Client: The target is a PEBP family protein from Caenispirillum salinarum: MHITSDAIKPGGELPQRYSKDDRAFSPPVSWSGVPAGTKELVLVMEQTTPATQPPHVHWCVYGMAPGMSGLPEGIMSQTDPDDLPIEQAKGDAGKTGYDAPVGTISKRLDLRLRLLALDRTLDLAPGADAHAVIEAAEAAAKDEAELSFHYTRAP

The starting nanobody, numbered sequentially along its chain, is: QVQLQESGGGLVQAGDSLRLSCTTSGSVDILVILGWFRQAPGEEREFGASIFHNRKAKYADSVKGRFTISRDNAKNTVYLQMNSLKAEDTAVYYCAATLGMTLRSVSEVHYWGQGTQVTVSS

The two are predicted to dock like this:
Amino acid sequence: MHITSDAIKPGGELPQRYSKDDRAFSPPVSWSGVPAGTKELVLVMEQTTPATQPPHVHWCVYGMAPGMSGLPEGIMSQTDPDDLPIEQAKGDAGKTGYDAPVGTISKRLDLRLRLLALDRTLDLAPGADAHAVIEAAEAAAKDEAELSFHYTRAP
Amino acid sequence: QVQLQESGGGLVQAGDSLRLSCTTSGSVDILVILGWFRQAPGEEREFGASIFHNRKAKYADSVKGRFTISRDNAKNTVYLQMNSLKAEDTAVYYCAATLGMTLRSVSEVHYWGQGTQVTVSS
Repeated sequence: MHITSDAIKPGGELPQRYSKDDRAFSPPVSWSGVPAGTKELVLVMEQTTPATQPPHVHWCVYGMAPGMSGLPEGIMSQTDPDDLPIEQAKGDAGKTGYDAPVGTISKRLDLRLRLLALDRTLDLAPGADAHAVIEAAEAAAKDEAELSFHYTRAP
Repeated sequence: QVQLQESGGGLVQAGDSLRLSCTTSGSVDILVILGWFRQAPGEEREFGASIFHNRKAKYADSVKGRFTISRDNAKNTVYLQMNSLKAEDTAVYYCAATLGMTLRSVSEVHYWGQGTQVTVSS
């Protein structure tokens, strides 16, 4: 299973467009090679600096059909997410959906997108807590793909 | 390969209820959205209702409040519960499926069923 983004190169920088320092759009995401027998997909964006347990979660999308191959840019900004075949989790700040990173000058944020292919559906309510979604997804995951990147606010 | 098979059509009186079923078979895991379209005599085929994998449902204004779409993923079956039927609901009802992210028009449909006739007498 492989995950990519037209906007983010592996080990590259997240464009400011997808940060709170600019438009705060959700990034475009694409994937392939979903294993046969997958019942649900979950996508998570995590911040890995500082190293906390659990990691800080910027975005968690769940309830996705195994036939899906990606997500468009700007889900909440350009499209009503209720019109898409997805659910978005509620983060620690009480925000449902993409909580864009924000930078401090001279401070690098390390980030990753994780796609989890599940052997069962999670059967979680709309707007579930992101950590509950991730814990359940990790317990059901049969395959996983990762895209690592970083963000630094330009001076 | 995906196959869609409708059942449950028939002749009913205005005010009656009817439940349509659509069973999917083959490579069903690739399907993103399932739904129902209908075609009245002399009309174009038009959107009725759709349901996402996560069970969110969308409806055309003409059927909202009277029709309910649901799905049973264990049985690979989608249902259309039609209540308070009217003569203008007379149509061939088609089960439809898409590999895309939206299902509102015929151009978005990747797989069609054969259709089932619903006739509502006044």

Consultant: All structures and binding effects discussed here are computed predictions, not measurements.

Client: What happens with D29L in the binder's CDR1 and L99Q in CDR3?

Consultant: The pair is predicted to be harmful. D29 forms a salt bridge with target K39, which uncharged leucine cannot keep, while Q99 only grazes target G67. Binder H53 also loses its hydrogen bond to the K39 backbone. These losses may outweigh gains elsewhere, so the starting design remains the baseline.

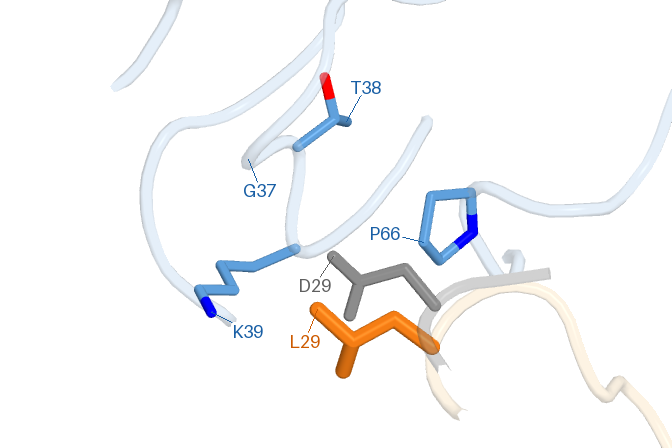
D29L near target G37, K39 and P66, with the old side chain gray, the new one orange and target residues blue. Throughout, dashed lines are the polar contacts of just the one model drawn; the text follows the consensus of the predictions, so the two can differ.

Client: What about L31W, K56R and M101R, one in each CDR?

Consultant: This variant is predicted to bind far more weakly, and has no reliable pose. In the baseline, K56 hydrogen-bonds to the target backbone at P81, L84 and I86, and M101 rests against target M68, L84 and P85. Putting a charge in that nonpolar patch could be costly, though no mutation is isolated.

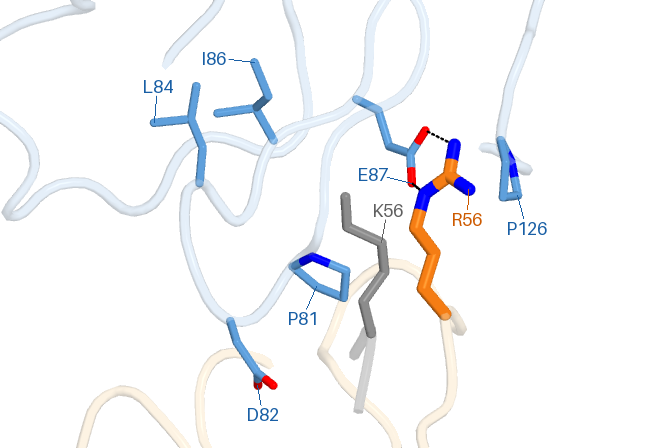
K56R beside target P81, L84, I86 and E87.

Client: And D29G, F52L and M101A?

Consultant: They are expected to hurt greatly. No dependable pose emerges, but all three side chains shrink. Glycine removes the charge that pairs with target K39, leucine replaces the CDR2 ring lying against target D83, L84 and P85, and alanine probably cannot fill methionine's space.

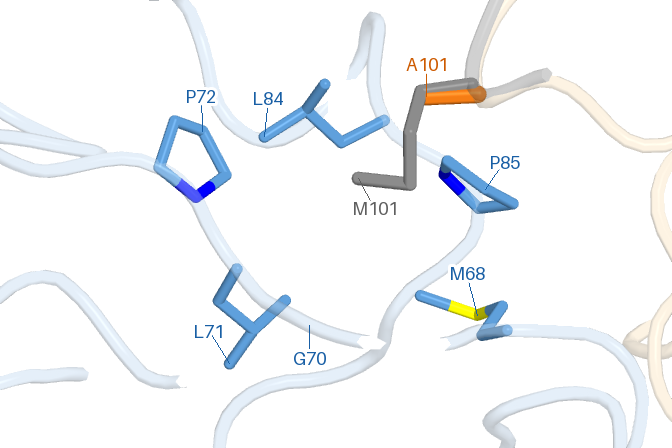
M101A, laid onto the baseline pose, near target M68, L84 and P85.

Client: How does D29L do with G100K in CDR3?

Consultant: It is predicted to be harmless, with no real gain, so the baseline stays. L29 trades the salt bridge for packing against target K39, and binder I30 gains a backbone hydrogen bond with target G67, which may compensate. Neither glycine nor lysine at 100 holds a steady contact.

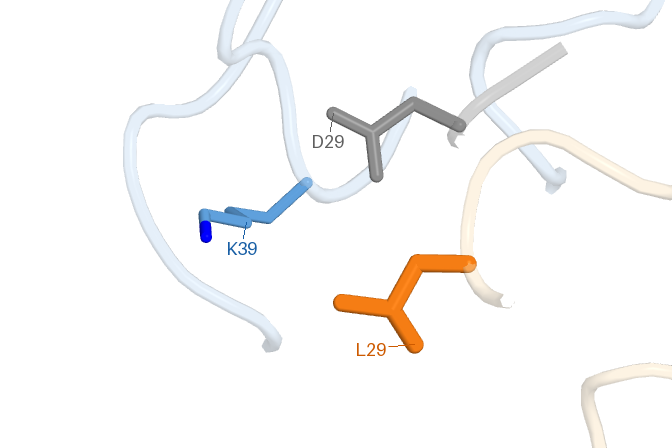
D29L beside target K39, with the old binder laid onto the new pose.

Client: What if G100K comes with N54R in CDR2?

Consultant: That makes a much poorer predicted binder, with no trustworthy pose. N54 hydrogen-bonds to target E87 and the I86 backbone, and a long arginine may not fit that arrangement. Since G100K is tolerated alongside D29L, suspicion leans toward N54R in this background.

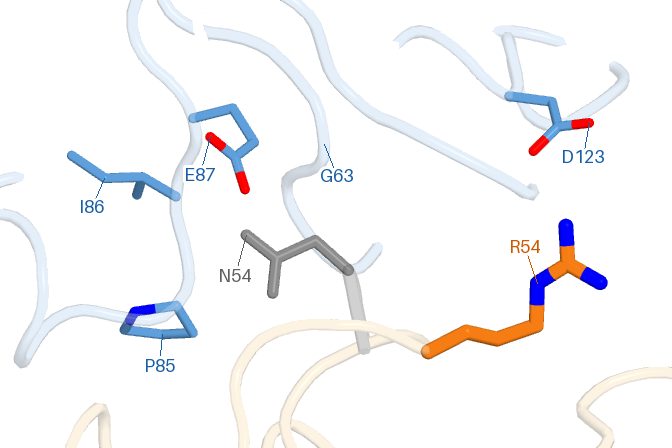
N54R, laid onto the baseline pose, near target G63, I86 and E87.

Client: And N54R with M101I?

Consultant: This combination is predicted to diminish binding sharply. R54 loses asparagine's hydrogen bonds and finds no lasting partner. I101 keeps methionine's contacts with target M68, L84 and P85 and adds P72, so position 54 looks the likelier cause.

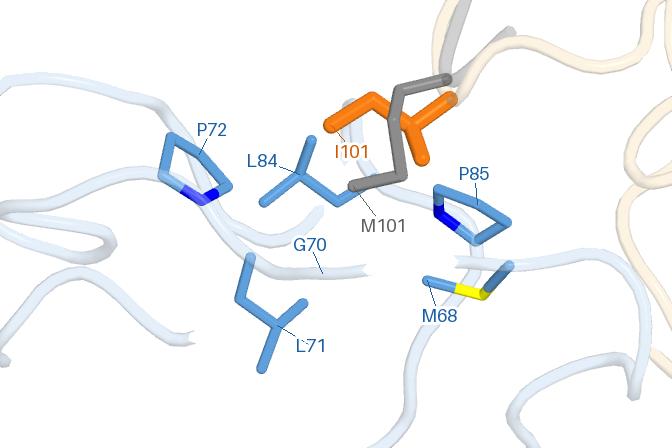
M101I among target M68, P72, L84 and P85.

Client: What do D29L, L99Q and M101I do together?

Consultant: They are expected to hurt. Q99 gains a hydrogen bond to the target G67 backbone, but the salt bridge to target K39 goes, as does binder N54's bond to target I86. Here I101 meets target P72 and P85 while giving up M68 and L84, suggesting that its fit depends on its surroundings.

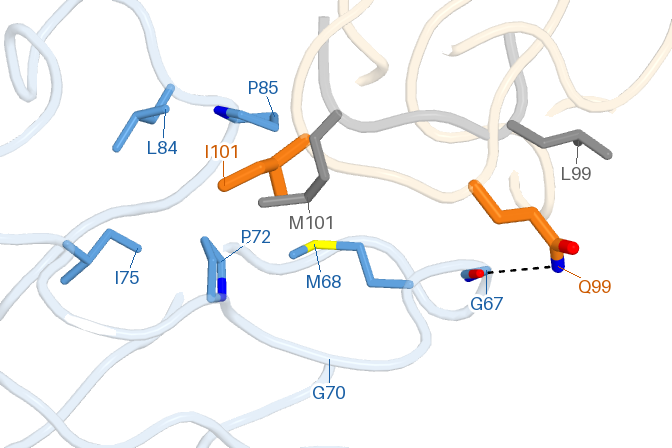
M101I and L99Q near target G67, M68, P72 and P85.

Client: Suppose the binder takes three isoleucines: V32I, F52I and H53I.

Consultant: Predicted binding is far weaker, and the pose is uncertain. In the baseline, V32 touches target G67, M68 and P85, while H53 touches target A65 and hydrogen-bonds to the K39 backbone. An isoleucine side chain offers neither hydrogen bonding nor F52's flat face, so hydrophobicity alone seems insufficient.

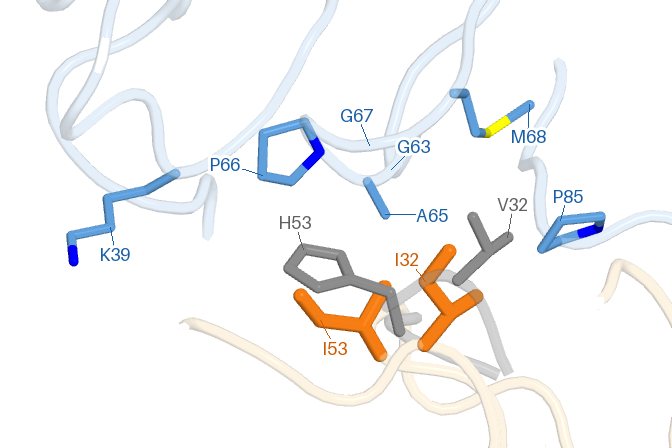
H53I and V32I near target K39, A65, M68 and P85.

Client: How about N54F and K56F in CDR2?

Consultant: These are predicted to be very harmful, leaving no convincing pose. Both original side chains can donate hydrogen bonds to the target loop around I86. Phenylalanine cannot, so it may cover polar backbone groups without satisfying them.

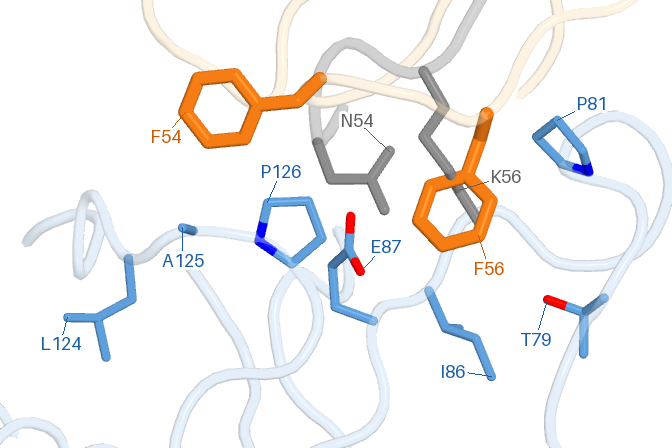
K56F and N54F near target P81, I86 and E87.

Client: And F52K, K56H and K58F in the same loop?

Consultant: The variant is a far poorer predicted binder and cannot be placed confidently. K58F removes the charge paired with target D83, F52K puts a charge where a ring meets target L84 and P85, and histidine may fall short of K56's backbone partners. Any of these could contribute.

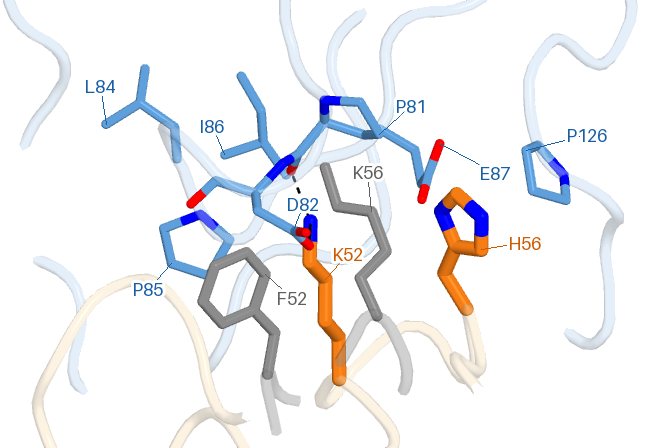
F52K and K56H beside target P81, L84, P85 and I86.

Client: What comes of I30V in CDR1 with G100K and T102S in CDR3?

Consultant: They are expected to hurt badly, and no reliable pose remains. I30 only brushes target G67, T102 hardly reaches target D83, and G100 has no stable contact. The contacts do not explain so large an effect.

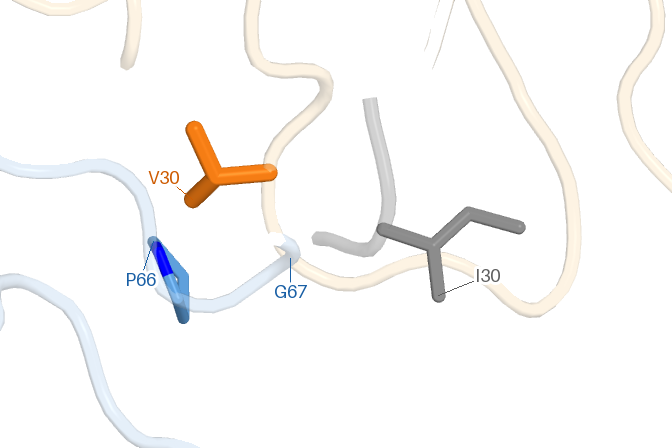
I30V, laid onto the baseline pose, beside target P66 and G67.

Client: What about N54E, M101W and T102R?

Consultant: This set is predicted to diminish binding greatly. Without a dependable pose, the reasons are guesses: E54 may repel target E87, asparagine's hydrogen-bond partner, and tryptophan may be too bulky for methionine's place against target M68, L84 and P85.

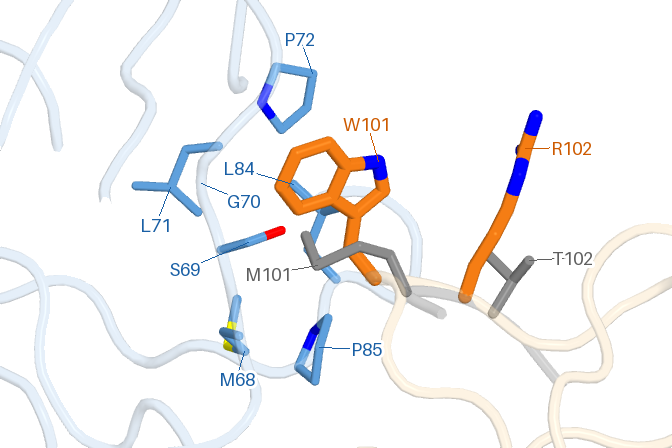
M101W and T102R near target M68, P72, L84 and P85.

Client: How do K58H, L99Q and G100K fare?

Consultant: They are predicted to be helpful, and this variant becomes the baseline. H58 keeps the hydrogen bond to the target D82 backbone but loses lysine's salt bridge with D83. Positions 99 and 100 still lack steady contacts, and binder D29 swaps target K39 for the G37 backbone. These contacts do not clearly account for the gain, though neither salt bridge appears essential.

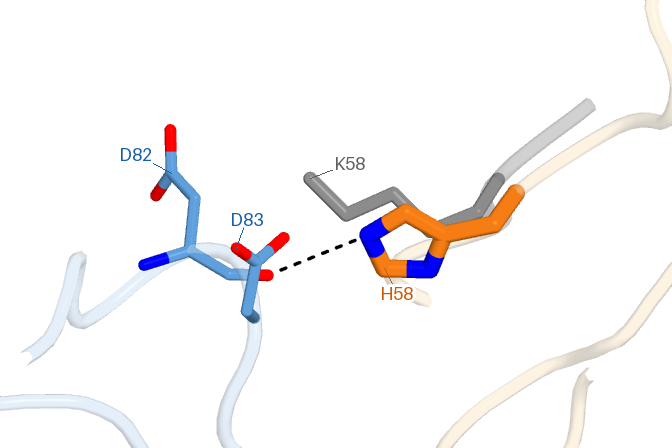
K58H beside target D82 and D83.

Client: From there, what do V32P and M101I do?

Consultant: The pair is predicted to boost binding, and both carry forward. P32 keeps valine's contacts and adds target A65. I101 extends the packing from target M68 and P85 to P72, I75 and L84. Binder I30 gains a backbone hydrogen bond with target G67, although binder N54 loses its bond to target I86. Proline may stiffen CDR1 while branched isoleucine covers more nonpolar surface, but their contributions cannot be separated.

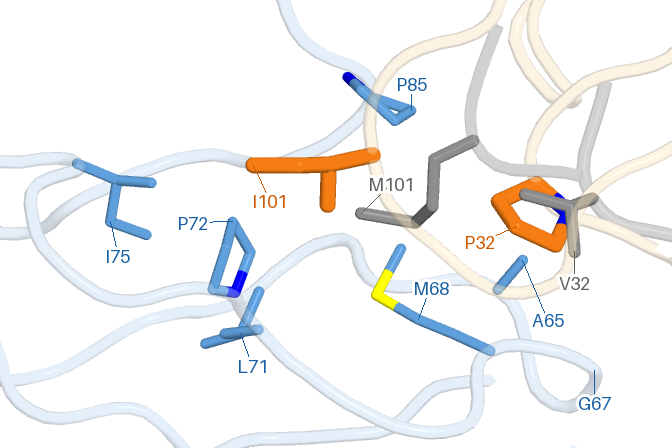
M101I and V32P among target A65, M68, P72, I75 and P85.

Client: And D29L, N54R and R55G on that baseline?

Consultant: This variant is predicted to bind more tightly and takes over as the baseline. L29 keeps aspartate's contact with target P66 and adds nonpolar V34. N54 has no steady partner by now, whereas R54 forms a salt bridge with target E87. Position 55 makes no stable contact either way. Unlike in the earlier N54R variants, arginine has no hydrogen bonds to displace, and the neighboring glycine may give it room.

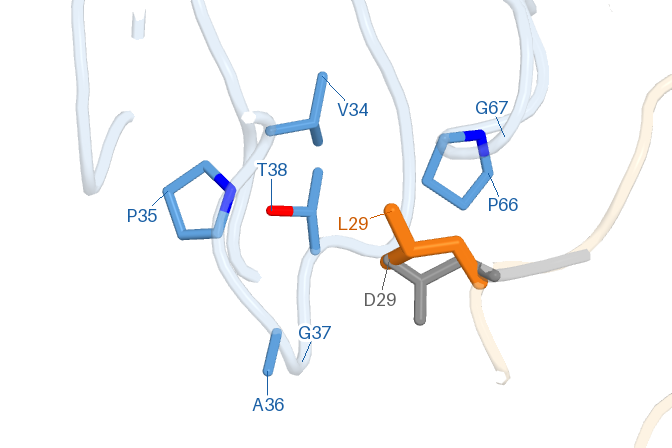
D29L near target V34, G37 and P66.

Client: What happens with P32G, F52Y and I101V?

Consultant: They are predicted to be strongly harmful, with the pose unresolved. All three original residues meet target P85. Glycine removes proline's ring and rigidity, tyrosine adds a hydroxyl that needs space and a partner, and valine shortens the side chain. Together they plausibly loosen that cluster.

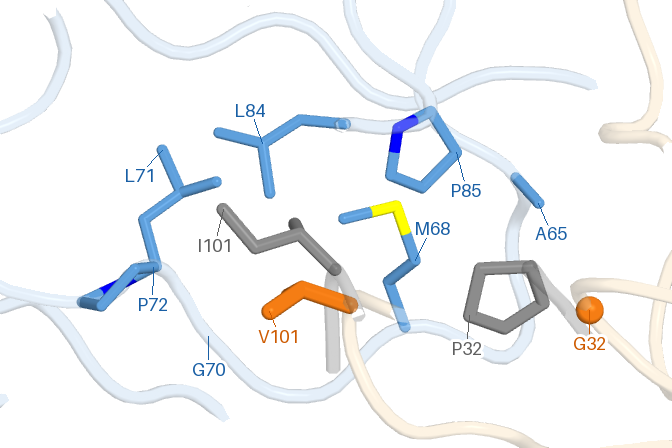
I101V and P32G near target A65, M68, P72 and P85.

Client: What about L29D, P32I and I101M?

Consultant: Binding is expected to be much weaker. The pose shifts: D29 loses leucine's packing with target V34 and P66, I32 loses target A65, and M101 loses target P72. Binder I30's backbone bond to target G67 also goes. New polar contacts, including a salt bridge from R54 to target E40, apparently do not compensate.

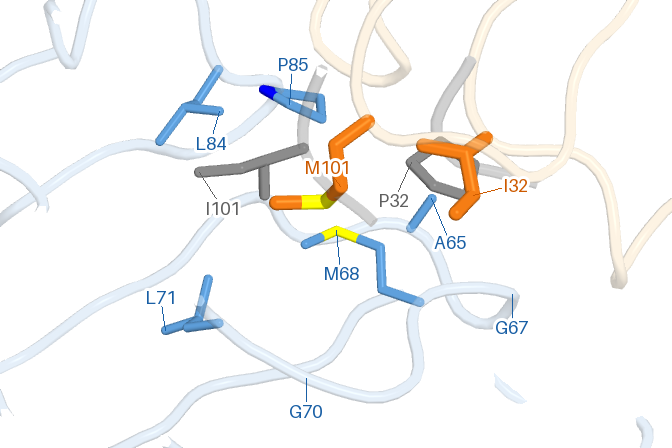
I101M and P32I near target A65, G67, M68 and P85.

Client: And Q99H with K100N in CDR3?

Consultant: The predicted effect is neutral, so the baseline stands. Q99 by now hydrogen-bonds to the target backbone at G67 and S69, and histidine does the same. Either residue at 100 merely skims target S69. Binder H58 loses a hydrogen bond to target D83, with no evident net cost.

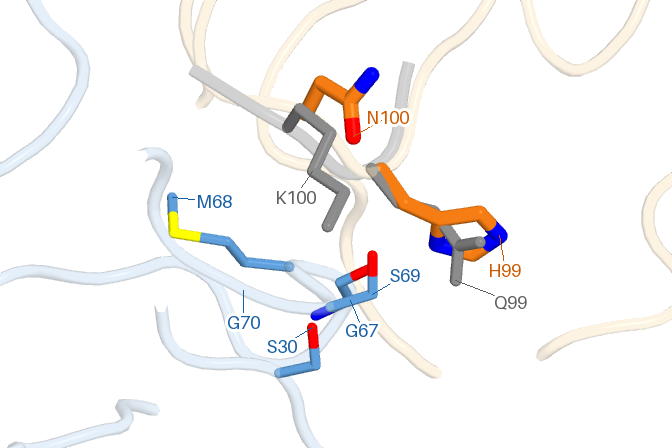
Q99H and K100N beside target S30, G67, S69 and G70.

Client: Which design comes out best overall?

Consultant: The one carrying D29L, V32P, N54R, R55G, K58H, L99Q, G100K and M101I. It has a confidently modelled interface and is predicted to bind far more tightly than the start: QVQLQESGGGLVQAGDSLRLSCTTSGSVLILPILGWFRQAPGEEREFGASIFHRGKAHYADSVKGRFTISRDNAKNTVYLQMNSLKAEDTAVYYCAATQKITLRSVSEVHYWGQGTQVTVSS

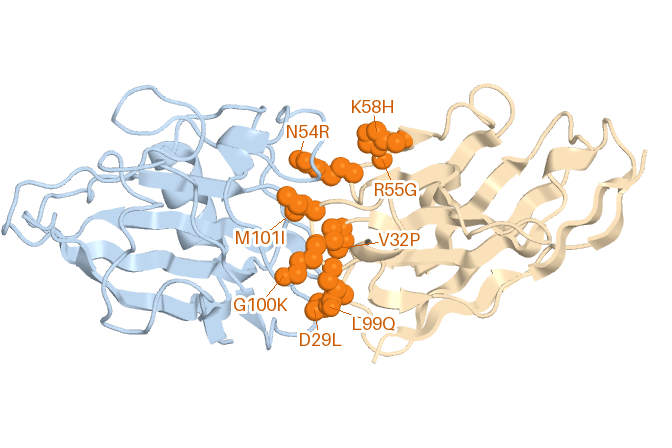
The whole final complex, with the target pale blue, the binder pale orange and side chains that differ from the start as orange spheres.

Client: What does this target want from a binder?

Consultant: The predictions favor closely fitted nonpolar packing on the target loops around M68, L84 and P85, supplied by proline at binder position 32, phenylalanine at 52 and isoleucine at 101. Leucine at 29 can extend it to target V34 and P66.

Around that center, they favor hydrogen bonds to the target backbone: binder I30 to G67, H53 to G63, and glutamine or histidine at 99 to G67 and S69. The target's acidic D83 and E87 pair with binder H58 and R54, though arginine appears in an improved variant only alongside L29 and G55, once P32 and I101 are present. Binder position 100 accepts lysine or asparagine.

They disfavor variants that replace F52, put charged, small or very bulky residues at 101, or put phenylalanine or glutamate at 54. Every variant altering K56 also fares poorly. Because all these mutations come in combinations, each preference is an inference that may depend on the neighboring residues.